Substitutions in an antibody Fv against a DUF4178 domain-containing protein

The target was a DUF4178 domain-containing protein, with the sequence: MNINPKNGVGELLFGMQQQHVVAVYGKPSKQFKDEDQNVVYLYNQHKMRLTFYDDEEFRLGYIVVSDPETTLFDKKVIGRNPKEIQGELPQKAYKTWEVVEEDGVVSYFNEDNWLMLIAEFDEIVKVEVGAIFNNNDEFDWKFSG

The starting Fv, numbered sequentially along each chain, was: VH: QVQLQESGPGLVKPSETLSLTCTVSGFSIRFLIVHWVRQAPGKGLEWLGVIRNGRLKHYNTPFTSRLTISVDTSKNQFSLKLSSVTAADTAVYYCARNTFRTPTHWGQGTLVTVSS VL: EIVLTQSPDFQSVTPKEKVTITCRASQSVDYFVHWYQQKPDQSPKLLIKHADERASGIPSRFSGSGSGTDFTLTINSLEAEDAATYYCQQGFQIPRTFGQGTKLEIK

Here is the predicted structure of the unmutated complex.
Amino acid sequence: MNINPKNGVGELLFGMQQQHVVAVYGKPSKQFKDEDQNVVYLYNQHKMRLTFYDDEEFRLGYIVVSDPETTLFDKKVIGRNPKEIQGELPQKAYKTWEVVEEDGVVSYFNEDNWLMLIAEFDEIVKVEVGAIFNNNDEFDWKFSG
Amino acid sequence: QVQLQESGPGLVKPSETLSLTCTVSGFSIRFLIVHWVRQAPGKGLEWLGVIRNGRLKHYNTPFTSRLTISVDTSKNQFSLKLSSVTAADTAVYYCARNTFRTPTHWGQGTLVTVSS
Amino acid sequence: EIVLTQSPDFQSVTPKEKVTITCRASQSVDYFVHWYQQKPDQSPKLLIKHADERASGIPSRFSGSGSGTDFTLTINSLEAEDAATYYCQQGFQIPRTFGQGTKLEIK
């Protein structure tokens, strides 16, 4: 399953609603609401967490992946060194990373693509990707229906 | 459109904690990127810090021991706390929503005066 | 920390003249420089993003240029309402930093 920054992951597109995601992957392993009243789907088979934004008609806006077979630009990323991965990405679009370390977890954030590499002991343990904004300060939804 | 409004106490005594809120309308605040910036009277703009994804925080180096930026989702608010204040912390405090790596939409600002 | 140095600090200008404000970064910031206008008792207003892109609703007399370490804000045919303080800001790295400001007054 390939991460497509700005667009989604695999067959999932940012902007899909719950019924559209169920049409792709079936019933989630677990669903619940978070503290912001967003709907969260867990797919244990795919090691994915999906967040559907309450204030955006429950459109898919955030995806967390941890499956070792997950790819980014056709490269497996889970278990790899985050700085090695950064050096293998398209340099113009993935030039800058903001780094936060807290309690042994290091987060590498590329704001332009809303892409986050989460590392423990210099190994990526999960990748987070979110919908970006357009020039009108609205989400740039990719799913059209 | 997303709108931001700062609010705070106006007056804080030296050595106490300055506490401000930034109330957001028009969007879920957990996924916003928000900067805090201040401006002492007659002076330039000073970047304080940023919070992204409700959890990724960076503070400007002089403030790392005194500054806390957080999210209160039940109130749809970003918060700033600055401990152990002195007269040098007197300023207009702004919150600003980030897009495209820059603060694009600013609140109106709130003046905080540190005085005995 | 990336230091931004603006020039001039202050300029008294005649309406309809061309005004040029410069911003020099202590190291390369690529094109990640933004320009703000601040009038007295108001919050800053974004004029130019990414060195040369006008923000929505900004008059065409405002333009920006530059990359790397040297950036310029130009106001073609200054208007009275342009009397304000102008700041550059780099978005290349944390911490974000601002220039010290350039105050324009109308002669």
């Amino acid at each position: 399953m390939n991460i497509n920054p700005k667009n989604g992951v695999g067959e999932l597109l940012f902007g899909m609603q719950q019924q559209h995601v169920v049409a792709v992957y079936g019933k989630p392993s677990k669903q619940f609401k978070d503290e912001d009243q967003n709907v969260v789907y867990l797919y244990n088979q795919h090691k994915m967490r999906l967040t559907f934004y309450d204030d955006e008609e429950f459109r898919l806006g955030y995806i967390v992946v941890s499956d070792p077979e997950t790819t980014l630009f056709d490269k497996k990323v889970i278990g790899r060194n985050p700085k090695e991965i950064q050096g293998e990405l398209p340099q113009k679009a993935y030039k800058t990373w903001e780094v936060v370390e807290e309690d042994g977890v290091v987060s590498y954030f590329n704001e332009d693509n809303w892409l986050m590499l989460i590392a423990e002991f210099d190994e990526i343990v999960k990748v987070e990707v979110g919908a970006i904004f357009n020039n009108n300060d609205e989400f740039d939804w990719k799913f059209s229906g | 459109q997303v709108q931001l409004q700062e609010s705070g106490p106006g007056l804080v005594k030296p050595s106490e904690t300055l506490s401000l809120t930034c109330t957001v309308s028009g969007f879920s605040i957990r996924f916003l990127i928000v900067h805090w910036v201040r401006q002492a009277p007659g002076k330039g703009l000073e970047w304080l810090g940023v919070i992204r994804n409700g959890r990724l925080k960076h503070y400007n180096t002089p403030f790392t021991s005194r500054l806390t930026i957080s999210v209160d989702t039940s109130k749809n608010q970003f918060s700033l706390k600055l401990s152990s204040v002195t007269a040098a912390d007197t300023a207009v405090y702004y919150c600003a929503r980030n897009t495209f790596r820059t603060p694009t939409h600013w609140g109106q600002g709130t003046l905080v005066t540190v005085s005995s | 920390e990336i230091v931004l140095t603006q020039s001039p600090d202050f300029q008294s200008v005649t309406p309809k003249e061309k005004v040029t404000i410069t911003c020099r970064a202590s190291q390369s910031v690529d094109y990640f420089v933004h320009w703000y206008q601040q009038k007295p008792d108001q919050s800053p207003k974004l004029l130019i993003k990414h060195a040369d892109e006008r923000a929505s609703g900004i008059p065409s007399r405002f333009s920006g240029s530059g990359s790397g370490t040297d950036f310029t804000l130009t106001i073609n045919s200054l208007e009275a309402e342009d009397a304000a303080t102008y700041y550059c800001q780099q978005g290349f790295q944390i911490p974000r930093t601002f220039g010290q400001g350039t105050k324009l007054e109308i002669k």

All structures and effects on binding described here came from computational prediction, not from experiment.

The first step, heavy-chain L56R, was predicted to diminish binding sharply. Leu56, in CDR-H2, had rested against target Met116. The arginine variant could not be placed on the target with confidence, so there were no new contacts to explain the loss, and the starting design remained the current lead.

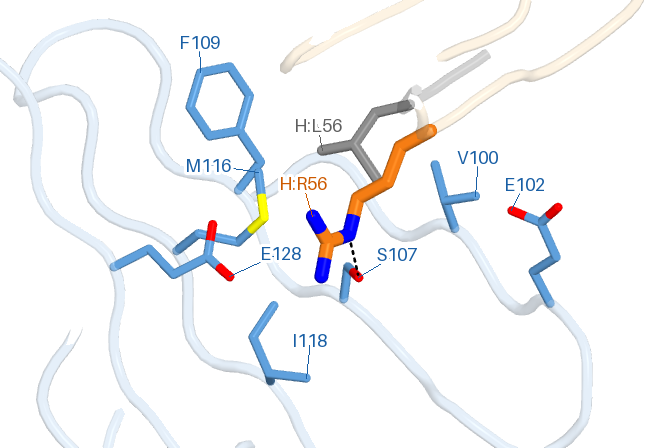
Heavy-chain L56R near target Glu102, Phe109 and Met116, with the old side chain in gray, the new one in orange and target residues in blue. These views use one predicted model apiece and draw its polar contacts as dashes; only those that persist from model to model count as bonds in the text.

Heavy-chain T99R was expected to enhance affinity and was carried forward. Thr99, in CDR-H3, had only grazed target Phe133 and Asp137. Arginine lay against Phe133, hydrogen-bonded to the target backbone at Phe133 and Asn134, and formed a salt bridge with Asp137. Its length and positive charge probably suited a loop offering both backbone carbonyls and a carboxylate.

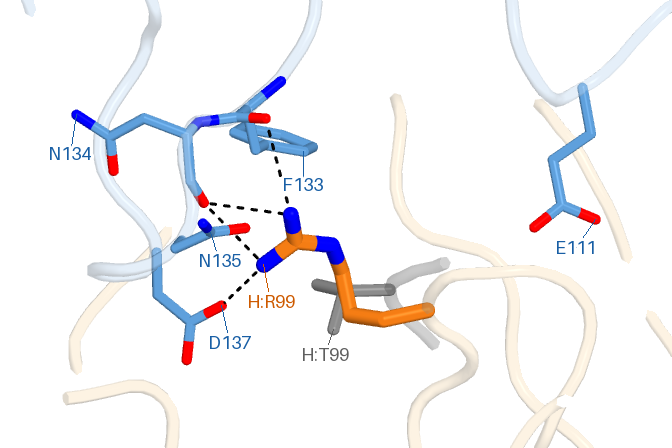
Heavy-chain T99R with target Phe133, Asn134 and Asp137.

With heavy-chain F31H+N98Q and light-chain F92Q, predicted binding was improved, and all three entered the current lead. In CDR-H1, His31 kept the phenylalanine's contact with target Tyr53, added hydrogen bonds to Tyr53 and the Ala131 backbone, and nestled against Trp114, Gly130, Phe133 and Phe139. Heavy-chain Gln98 retained the asparagine's hydrogen bond to target Glu111 and also packed against it. Light-chain Gln92 gave up a faint contact with target Thr96. Histidine's combination of a flat ring and polar nitrogens may have helped, but no substitution could be credited individually.

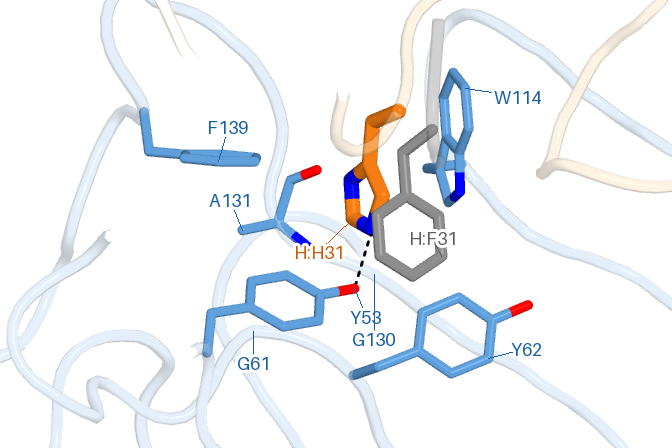
Heavy-chain F31H among target Tyr53, Trp114, Ala131 and Phe139.

Light-chain R96H left predicted binding essentially unchanged and was not kept. In CDR-L3, the salt bridge to target Glu98 became a hydrogen bond, while several heavy-chain contacts rearranged. A full positive charge seemed dispensable here.

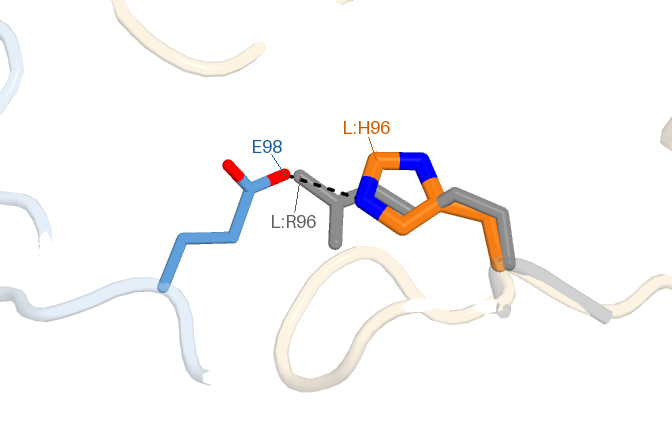
Light-chain R96H beside target Glu98, with the old binder superimposed on the new pose.

Heavy-chain R101S + light-chain F32N was predicted to boost binding greatly and became the current lead. Arg101 had leaned on target Thr96, whereas serine hydrogen-bonded to Glu98, and both used their backbone to bond to Glu111. Light-chain Asn32 preserved the phenylalanine's contact with target Thr96 and added a hydrogen bond to the Trp97 backbone. The pose shifted too: heavy-chain Val2 reached target Asp137, and heavy-chain His31 switched its hydrogen bond from target Tyr53 to Asp55. The two smaller polar residues plausibly let the Fv settle differently, although their contributions were not separated.

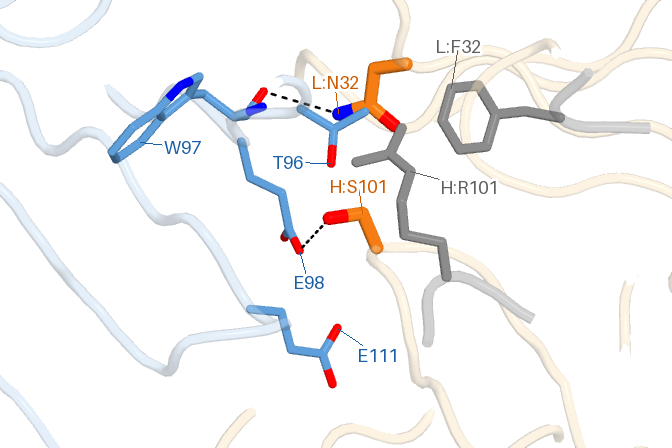
Heavy-chain R101S and light-chain F32N with target Thr96, Trp97, Glu98 and Glu111.

The next step, heavy-chain H58F+F100S with light-chain Q93Y, made little difference to predicted binding. Phe58 and Tyr93 turned glancing contacts into packing against target Val100 and Val99, respectively. Heavy-chain Ser100 kept the backbone bond to target Glu111 and added a hydrogen bond to Asp112, though light-chain His50 stopped packing against that aspartate. The extra contacts brought no evident net benefit, and the substitutions were dropped.

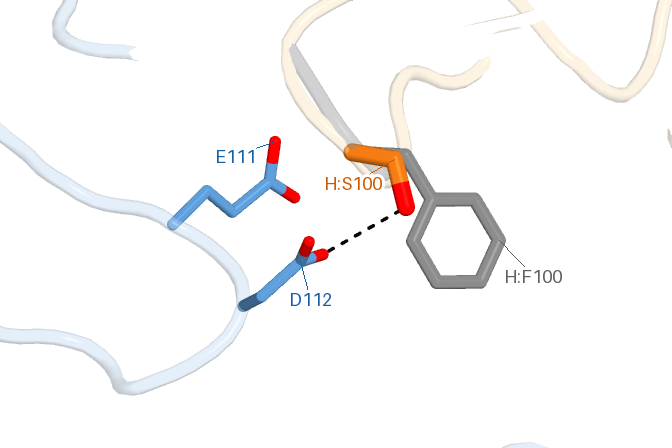
Heavy-chain F100S beside target Glu111 and Asp112.

Heavy-chain L56R+H58F was expected to leave affinity about the same, so the current lead stood. Phe58 again met target Val100, and Arg56 paired with target Glu102. By now heavy-chain Leu56 had no stable contact to lose, which might explain why a substitution so damaging in the first step was tolerated, although compensation by Phe58 was also possible.

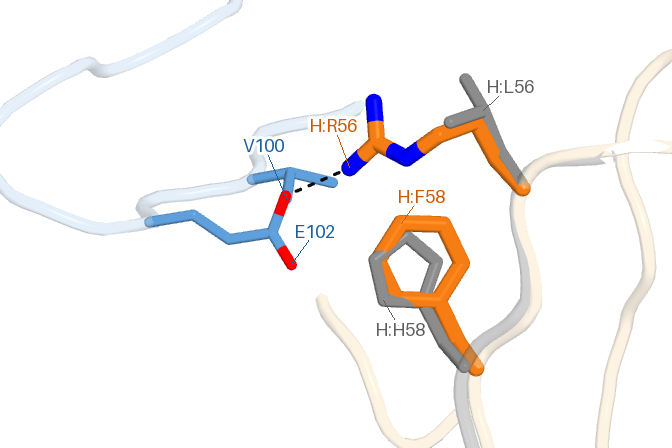
Heavy-chain L56R+H58F with target Val100 and Glu102.

Heavy-chain S101K was expected to reduce affinity severely and was discarded. Lysine exchanged the serine's hydrogen bond to target Glu98 for one to Thr96 and a salt bridge with Asp112, much as the original arginine had been arranged at the start. Hydrogen bonds from light-chain Asn32 to target Trp97 and from heavy-chain Val2 to target Asp137 disappeared. This single substitution suggested that a long cation here disturbed the wider fit, even with an acidic partner available.

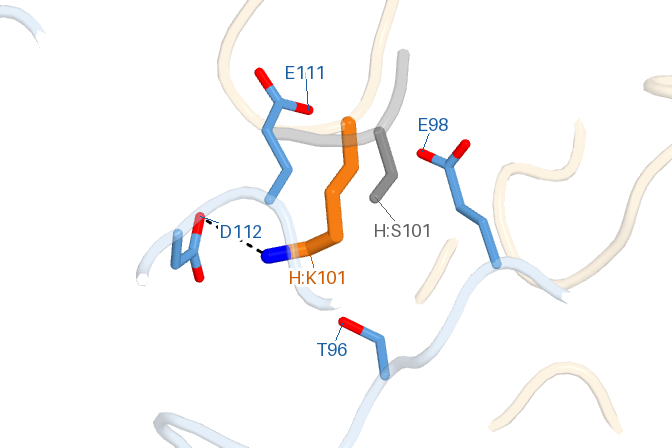
Heavy-chain S101K among target Thr96, Glu98, Glu111 and Asp112.

After heavy-chain R30K+N53F+L56R, predicted binding was about the same, and none was retained. Lys30 kept the salt bridge to target Asp54 but traded Asp55 for the Asp36 backbone, and Arg56 again found target Glu102. Where Asn53 had only brushed target Trp114, phenylalanine packed against Tyr62, Phe109, Trp114 and Met116. Heavy-chain Ile33 and Arg52 lost their contacts with that same patch, so the ring may simply have replaced existing packing.

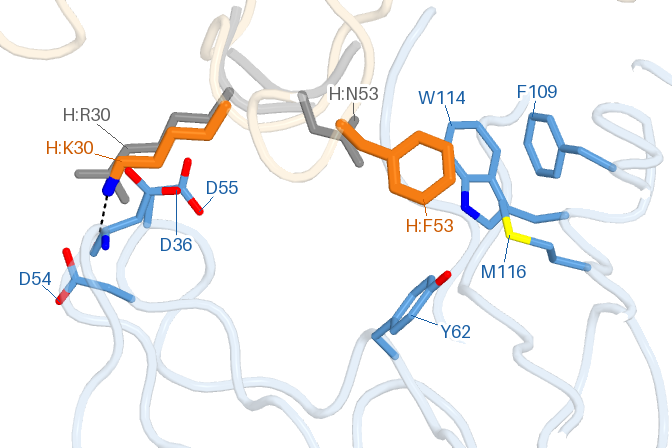
Heavy-chain R30K+N53F with target Asp36, Asp54, Asp55, Tyr62, Phe109 and Trp114.

Heavy-chain L32Y+H105R with light-chain Q92Y had no clear effect on predicted binding and was set aside. Tyr32 firmed up a marginal contact with target Phe133, and Arg105 turned another into a salt bridge with target Asp137. Light-chain Tyr92 kept the glutamine's backbone pairing with target Val99 and reached Lys83. These gains were perhaps offset as heavy-chain Phe27 left target Phe133 and Phe139, and heavy-chain Arg30 left target Asp54.

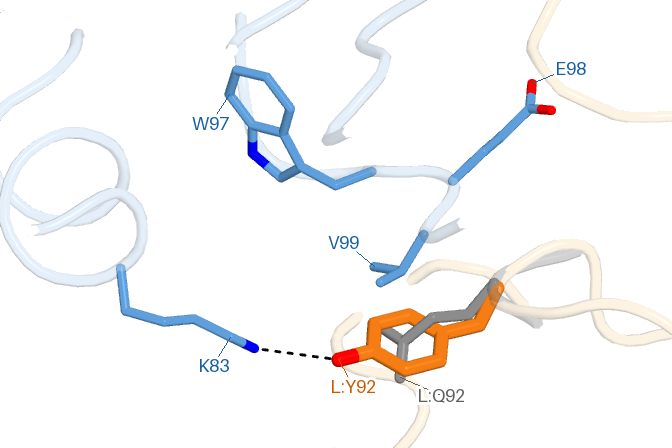
Light-chain Q92Y near target Lys83 and Val99.

For heavy-chain H31F+F100P with light-chain Q92R, predicted binding was reduced, leaving the current lead in place. Phe31 packed among target aromatics but could not make the histidine's hydrogen bond to Asp55. Pro100, which has no amide hydrogen, sat against target Glu111 and Asp112 without the former backbone bond to Glu111. Light-chain Arg92 still paired with the target backbone at Val99. The lost hydrogen bonds were a plausible cause, but the effect could not be assigned to one position.

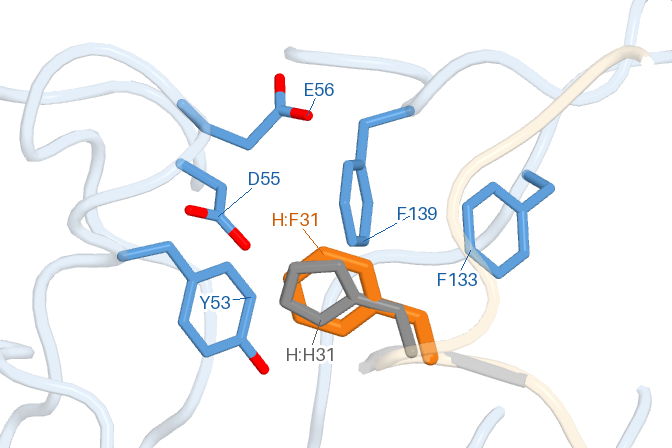
Heavy-chain H31F with target Tyr53, Asp55, Phe133 and Phe139.

Heavy-chain R55H+R99H with light-chain G91K was predicted to diminish binding greatly and was not adopted. Arg55 had formed salt bridges with target Glu35 and Asp36, and Arg99 had held target Asp137 and the nearby backbone. The shorter, largely neutral histidines scarcely reached these partners, and light-chain Lys91, like the glycine, made only fleeting contact. Losing charge pairs at two separate sites probably accounted for much of the drop.

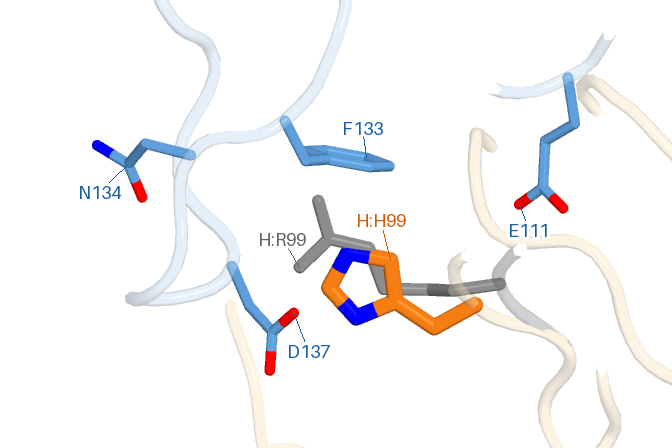
Heavy-chain R99H with target Glu111, Phe133, Asn134 and Asp137.

Light-chain I94P left expected affinity roughly level and was not taken forward. Proline packed against target Val100, which isoleucine had only skimmed. Heavy-chain Gln98 and Ser101 lost their hydrogen bonds to target Glu98, the serine turning to Thr96 instead. This hinted that the serine's size mattered more than its particular partner.

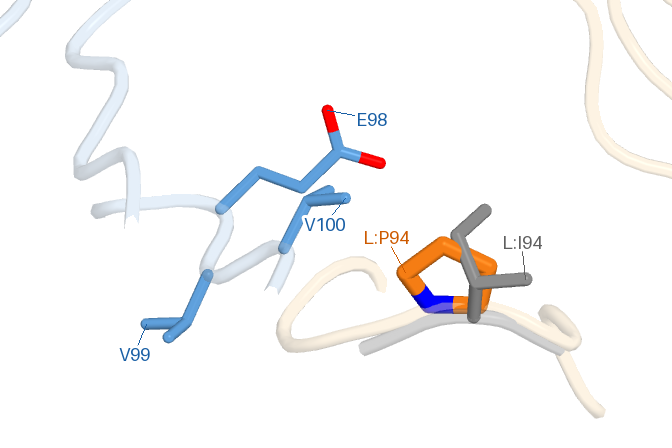
Light-chain I94P beside target Glu98, Val99 and Val100.

With heavy-chain R97K, predicted binding was effectively unchanged, and the arginine stayed. Lysine preserved the salt bridge to target Asp137 while CDR-H1 contacts reshuffled, so either cation appeared adequate.

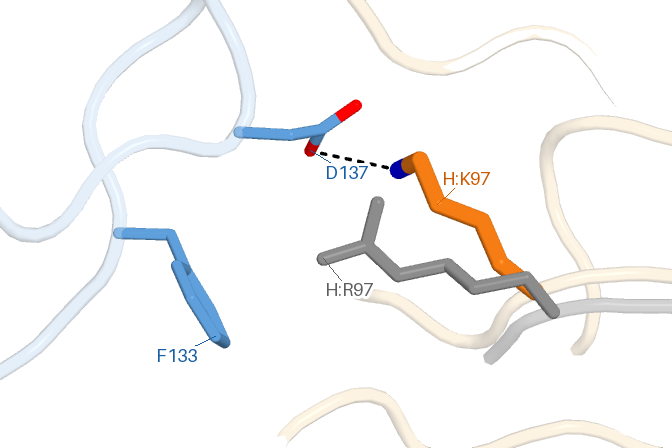
Heavy-chain R97K with target Phe133 and Asp137.

The best design overall came from the fifth step and carried heavy-chain F31H+N98Q+T99R+R101S and light-chain F32N+F92Q. Its predicted binding was greatly improved over the start, and its interface was modelled with confidence.

Its sequence was: VH: QVQLQESGPGLVKPSETLSLTCTVSGFSIRHLIVHWVRQAPGKGLEWLGVIRNGRLKHYNTPFTSRLTISVDTSKNQFSLKLSSVTAADTAVYYCARQRFSTPTHWGQGTLVTVSS VL: EIVLTQSPDFQSVTPKEKVTITCRASQSVDYNVHWYQQKPDQSPKLLIKHADERASGIPSRFSGSGSGTDFTLTINSLEAEDAATYYCQQGQQIPRTFGQGTKLEIK

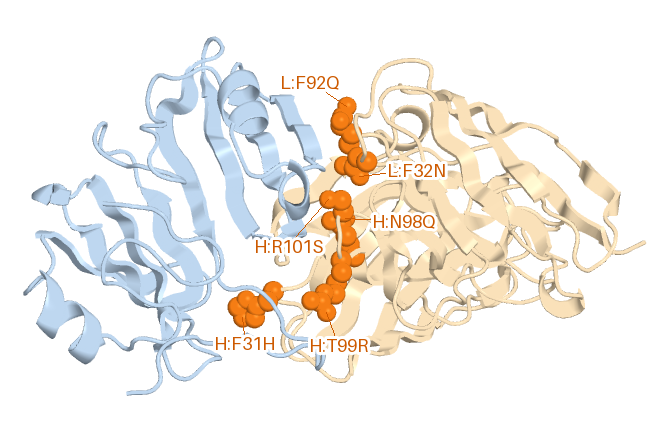
The final complex, with the target in pale blue, the binder in pale orange and side chains that differ from the start as orange spheres.

Taken together, the predictions favored a binder that met the target's acidic loops with well-placed cations: heavy-chain Arg99 and either arginine or lysine at 97 for target Asp137, heavy-chain Arg55 for target Glu35 and Asp36, and heavy-chain Arg30 for target Asp54 and Asp55. Heavy-chain Phe27 and Ile33 covered target aromatics, with the polar ring of heavy-chain His31 alongside. Around target Thr96 to Glu98 and Glu111, the preference was for neutral polar residues, namely heavy-chain Gln98, a small Ser101 and light-chain Asn32. Heavy-chain Arg52 and light-chain Arg96 balanced the charge of target Glu98, and light-chain Asp52 and Glu53 that of target Lys95.

The predictions disfavored a long cation at heavy-chain 101 and, on the evidence of combined substitutions, histidine at heavy-chain 55 and 99 or phenylalanine at 31 together with proline at 100. Arginine at heavy-chain 56 depended on context, and extra packing against target Val99, Val100 or the Trp114 patch brought no predicted gain.